A binder for this site on a Dabb family protein from Citrobacter freundii must suit two kinds of surface: helices that mix aliphatic and charged side chains, and strands that offer backbone hydrogen bonds. The structures and binding outcomes described here all come from prediction, not measurement.

Target sequence: MIRHIVFLSLRKEISKRSVECLMRYFEYVANNVEGCMGFEWGENICNEDVRAGYTHCVVISFRSLIAKETYLILDEHQKLSARLRMAASDIAVADIDVSNVI

Starting binder, a 94-residue minibinder: SIPRLRRRLERFNREVARAQREGIVSGSLVAVQRGVSRRFENITDAYEAGEMSEALALRALTVLADQMRILREAIERARATGNPIPANYGWLLA

Each trial alters the current lead, initially this starting binder, and is judged against it. Substitutions are always in the binder.

Trial 1 changes alanine 46 to proline in helix 2, where the alanine rests against target Ile66. Given this substitution, the binder will likely bind about as well. Proline keeps the contact, apparently serving as another compact nonpolar group. The lead is unchanged.

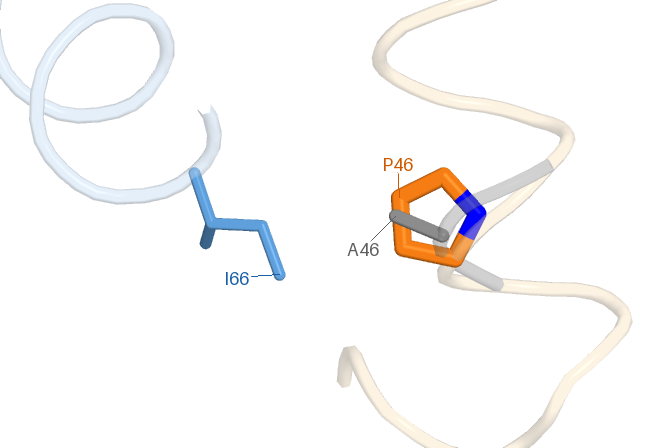
Alanine 46 to proline beside target Ile66, with the old side chain gray, the new one orange and target residues blue. Only one of the repeated predictions is pictured each time, with dashes for its possible hydrogen bonds; the discussion ignores those that don't recur across predictions.

Trial 2 changes isoleucine 43 to valine in helix 2, where the isoleucine lies against target Glu69. The valine form is predicted to grip about as tightly. It only grazes Glu69, suggesting that the lost methylene contributes little. The lead keeps isoleucine.

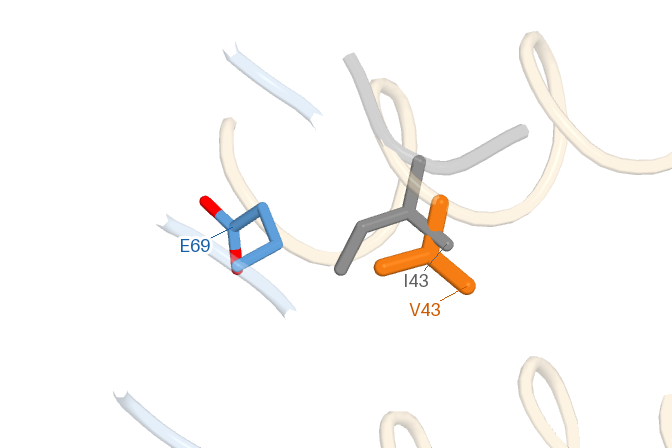
Isoleucine 43 to valine beside target Glu69.

Trial 3 combines arginine 39 to leucine with alanine 94 to glutamine. The arginine, in helix 2, forms a salt bridge with target Glu69; the C-terminal alanine contacts target Val6 and hydrogen-bonds through its backbone to target His4 and Tyr71. The variant's modelled grip loosens greatly, and it is set aside. No reliable placement emerges, so the lost charge pair and the bulkier terminus both remain possible causes.

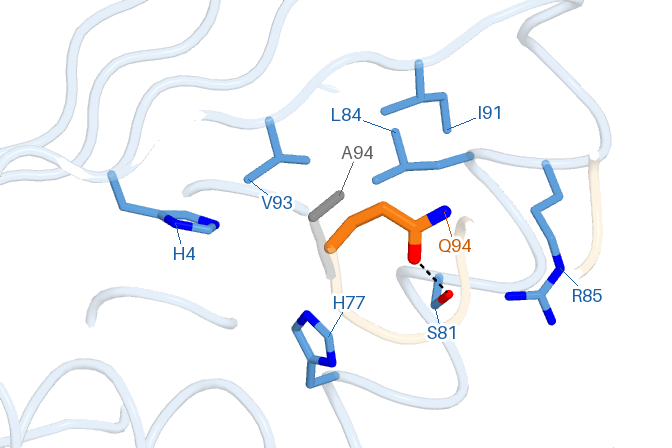
Alanine 94 to glutamine, with target residues including His4, His77, Ser81 and Val93.

Trial 4 changes leucine 92 to isoleucine in helix 4, where the leucine brushes target His77 and Ser81. The predicted verdict is a gain, and the variant becomes the current lead. Isoleucine only skims His77, while binder Arg39 picks up target Leu72. The local contacts do not explain the improvement.

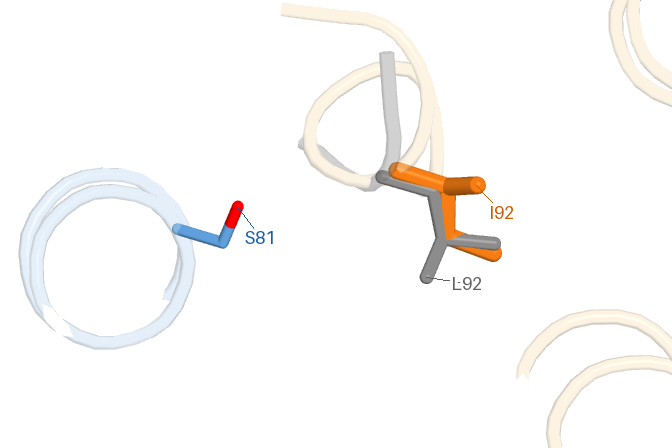
Leucine 92 to isoleucine near target Ser81.

Trial 5 changes glycine 90 to alanine in helix 4, where the glycine makes marginal contact with target Ile91 and Val93. Introduced into the binder, alanine compromises the computed affinity and is not kept. It meets Ile91 and hydrogen bonds form nearby, but binder Leu93 loses target Val93 and binder Arg39 loses target Leu72. Even a methyl group may disturb the fit against the strand.

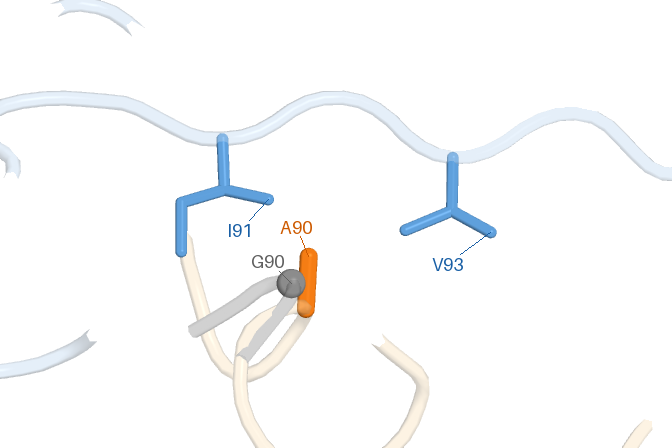
Glycine 90 to alanine beside target Ile91 and Val93.

Trial 6 changes tryptophan 91 to tyrosine in helix 4. The tryptophan lies against target Ser81 and Arg85, with its backbone hydrogen-bonded to Ser81. With tyrosine, the binder will likely bind far better, and this becomes the current lead. Those contacts persist, and backbone hydrogen bonds form from binder Ala87 to target Ile91 and from binder Leu93 to target His4. The smaller ring may let the whole segment seat more closely.

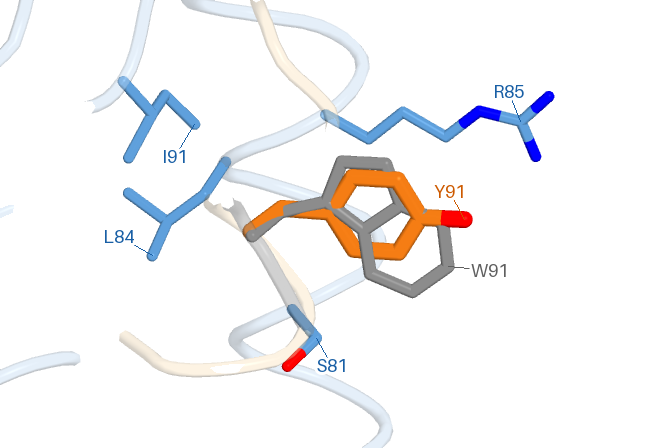
Tryptophan 91 to tyrosine among target Ser81, Leu84, Arg85 and Ile91.

Trial 7 changes asparagine 88 to aspartate in the loop before helix 4. The asparagine hydrogen-bonds to the backbone of target Arg85 and Ala88 and contacts target Ser89 and Ile91. The aspartate form is predicted to grip far less tightly and is discarded. It forms a salt bridge with target Arg11, but the asparagine's bonds vanish, as do both backbone bonds gained in trial 6. A carboxylate cannot donate hydrogen bonds to backbone carbonyls as an amide can, which probably unseats the loop.

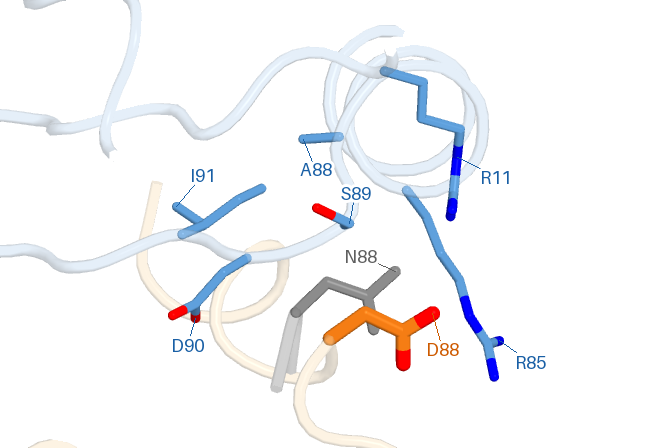
Asparagine 88 to aspartate, with target Arg11, Arg85 and Ala88 through Ile91.

Trial 8 combines arginine 39 to serine with leucine 56 to phenylalanine. The arginine pairs with target Glu69 and touches target Leu72; the leucine, in helix 3, grazes target Ile66, Thr70 and Ile73. The modelled grip tightens, and both substitutions enter the lead. Serine and binder Asn42 now hydrogen-bond to Glu69, while phenylalanine settles against Thr70 and Ile73. Fuller nonpolar coverage and the new polar bonds could each help, but their effects cannot be separated.

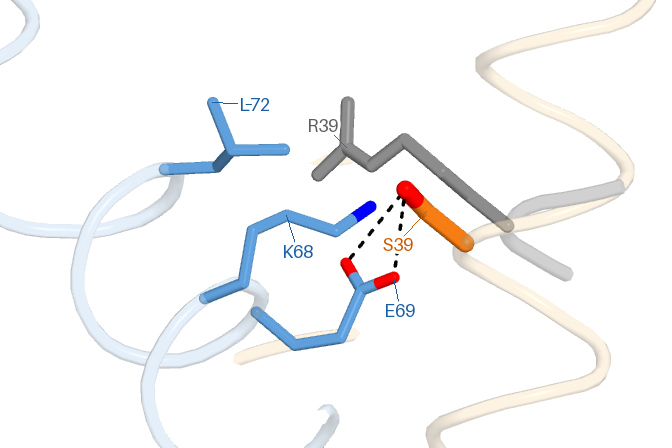
Arginine 39 to serine near target Lys68, Glu69 and Leu72.

Trial 9 changes glutamine 67 to lysine in helix 3, where the glutamine just reaches target Leu72. The computed verdict is a gain, and lysine joins the lead. It hydrogen-bonds to the Leu72 backbone, and binder Asn88 adds contact with target Asp90. A long, flexible side chain ending in an amine may suit an exposed carbonyl near the end of a target helix.

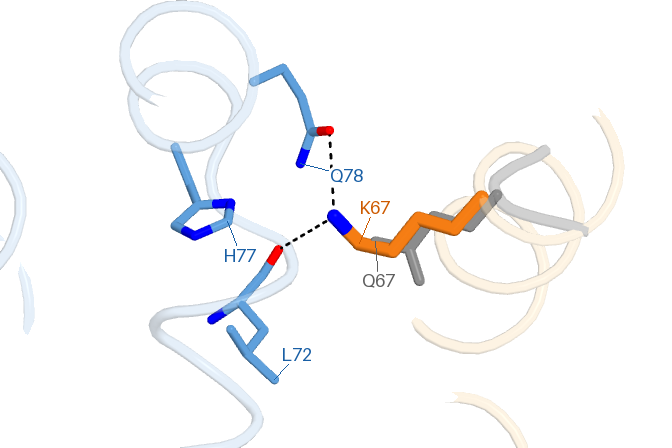
Glutamine 67 to lysine near target Leu72, His77 and Gln78.

Trial 10 changes alanine 87 to phenylalanine. This loop alanine contacts target Asp90 and shares a backbone hydrogen bond with target Ile91. The substitution lowers the predicted affinity and is dropped. The ring lies against target Arg85 instead, and binder Asn88 loses its bonds to the backbone of target Arg85 and Ala88. The added bulk probably displaces the loop.

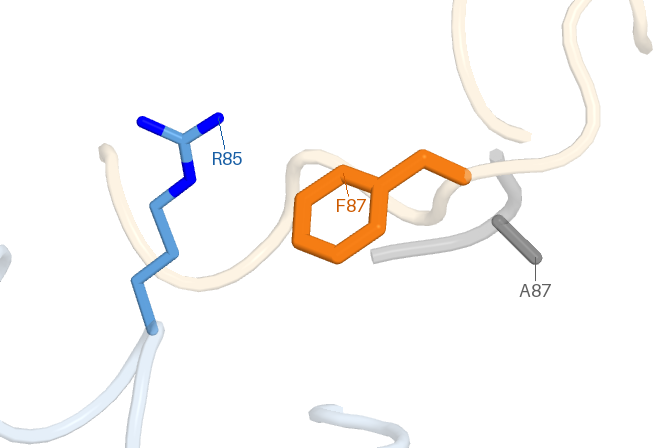
Alanine 87 to phenylalanine beside target Arg85, with the old binder laid onto the new pose.

Trial 11 combines alanine 87 to tyrosine with glycine 90 to arginine, replacing residues that adjoin target Asp90 and Ile91, and target Ile91 and Val93, respectively. Given both, the binder will likely bind far worse, so the lead stands. Tyrosine meets target Arg85, arginine meets Ile91, and binder Asn88 trades its usual hydrogen bonds for ones to Asp90 and the Ile91 backbone. Crowding at either position, or both, could be responsible.

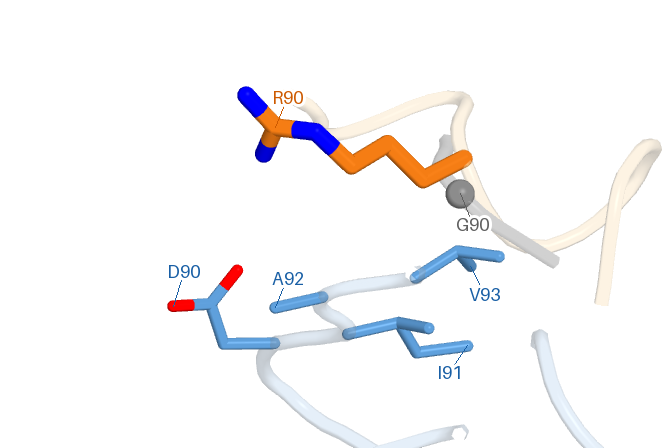
Glycine 90 to arginine beside target Asp90, Ile91, Ala92 and Val93.

Trial 12 combines leucine 93 to valine with alanine 94 to leucine. Both original residues hydrogen-bond through their backbones to target His4, and the alanine also engages target Tyr71 and Val6. This form is expected to grip far less tightly and is rejected. The binder sits differently, and neither new residue holds a lasting contact. As in trial 3, a larger terminal residue may not fit, although neither trial tests that alone.

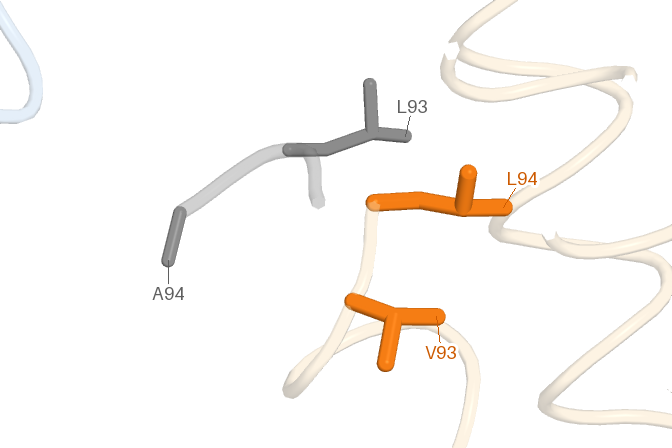
Leucine 93 to valine and alanine 94 to leucine, with the old binder laid onto the new pose and no target residue close enough to draw.

Trial 13 changes asparagine 42 to histidine in helix 2. The asparagine contacts target Leu65 and Glu69 and hydrogen-bonds to the latter. The modelled grip neither tightens nor loosens appreciably, and asparagine stays. Histidine, also a hydrogen-bond donor, reproduces these contacts. Binder Lys67 loses its bond to target Leu72 at no evident cost, so that bond may not fully explain trial 9.

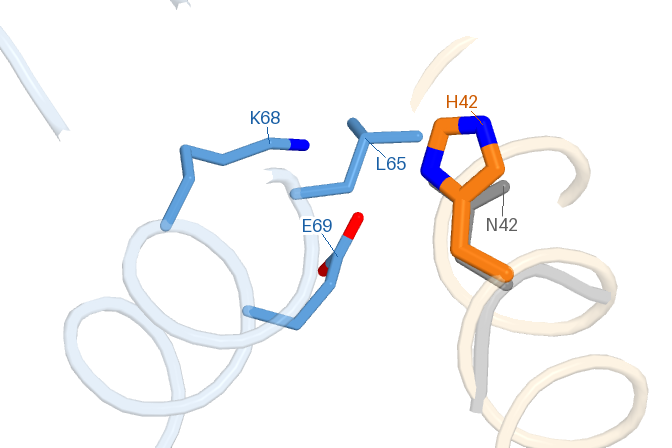
Asparagine 42 to histidine near target Leu65, Lys68 and Glu69.

Trial 14 combines serine 39 to arginine with tyrosine 91 to tryptophan. The serine hydrogen-bonds to target Glu69, while the tyrosine lies against target Ser81 and Arg85, its backbone bonded to Ser81. The predicted verdict is a large loss, leaving the lead intact. The salt bridge to Glu69 returns, but binder Asn42 lets go of that residue, and tryptophan lacks the bond to Ser81. This agrees with trial 6, though arginine may share responsibility.

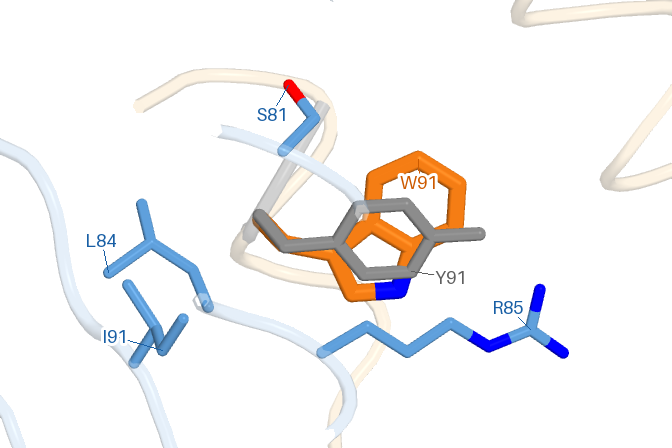
Tyrosine 91 to tryptophan among target Ser81, Leu84, Arg85 and Ile91.

Trial 15 changes glycine 90 to phenylalanine, again close to target Ile91 and Val93. Introduced into the lead, it weakens the computed affinity and is not adopted. The ring contacts Ile91, but binder Ala87 leaves target Asp90 and binder Asn88 switches partners as in trial 11. With alanine also unfavorable, the position appears to suit glycine's minimal size or backbone freedom.

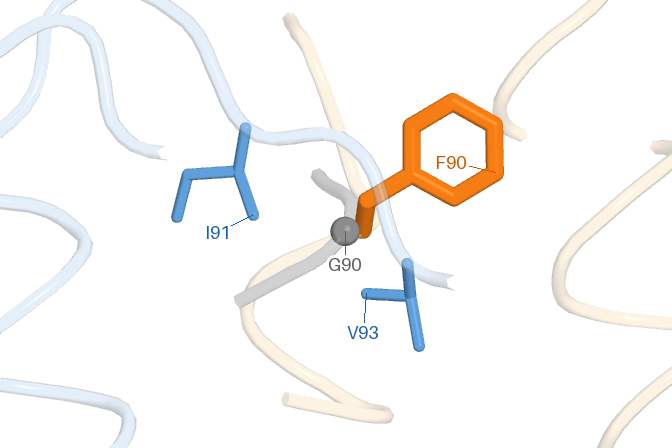
Glycine 90 to phenylalanine beside target Ile91 and Val93.

Trial 16 changes arginine 59 to lysine in helix 3, where the arginine by now has no persistent target partner. With lysine, the binder will likely bind much as before, and the lead is retained. Lysine finds no partner either, consistent with a peripheral position, and the bond from binder Lys67 to target Leu72 again lapses.

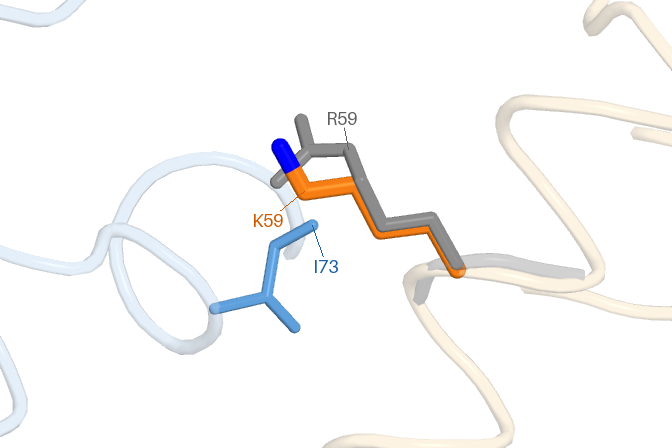
Arginine 59 to lysine near target Ile73.

Trial 17 changes the same unengaged arginine 59 to tyrosine. This form is predicted to grip about as tightly, so arginine remains. Tyrosine contacts target Ile73 and hydrogen-bonds to target Asp75, but interactions at the rim may merely replace those with water.

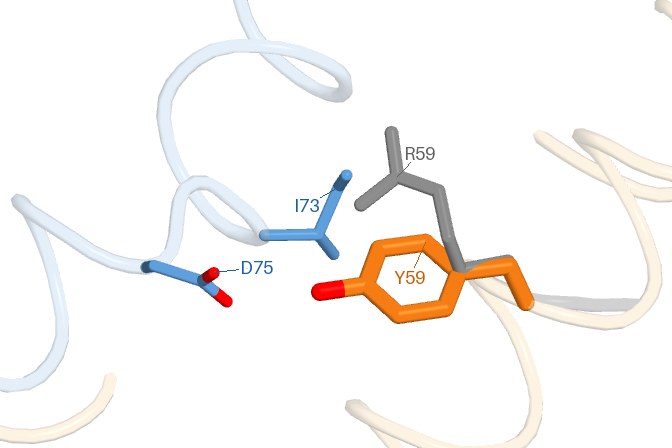
Arginine 59 to tyrosine beside target Ile73 and Asp75.

The best design overall is the lead from trial 9, carrying Ser39, Phe56, Lys67, Tyr91 and Ile92. It is predicted to bind far better than the starting binder, and its interface is modelled with confidence.

Final sequence: SIPRLRRRLERFNREVARAQREGIVSGSLVAVQRGVSRSFENITDAYEAGEMSEAFALRALTVLADKMRILREAIERARATGNPIPANYGYILA

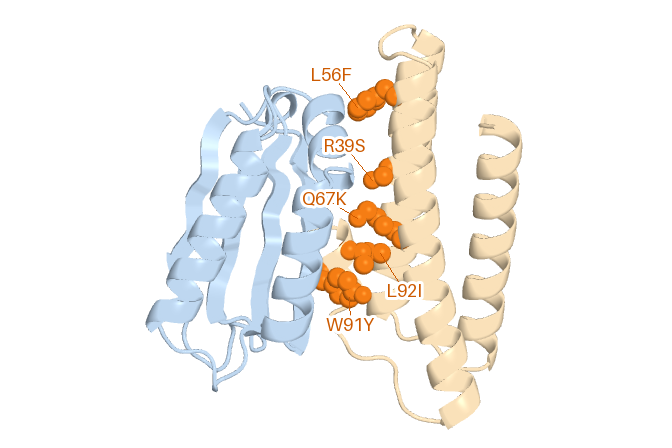
The final complex, with the target pale blue, the binder pale orange and side chains that differ from the start as orange spheres.

For this target, the predictions favor a closely fitted binder C-terminal segment: a small residue at 87, an amide at 88 to bond with the target backbone, glycine at 90, tyrosine against target Ser81 and Arg85 at 91, and isoleucine at 92. They support keeping binder Leu93 and Ala94, whose backbones engage target His4. Along the target's helices, they favor binder Ser39 toward Glu69 together with binder Phe56 over Thr70 and Ile73, plus lysine at 67 near Leu72. Binder positions 42, 43, 46 and 59 tolerate the replacements tried. The changes they disfavor are bulk at 87, a side chain at 90, a carboxylate at 88, tryptophan at 91 and, less certainly, a larger residue at 94.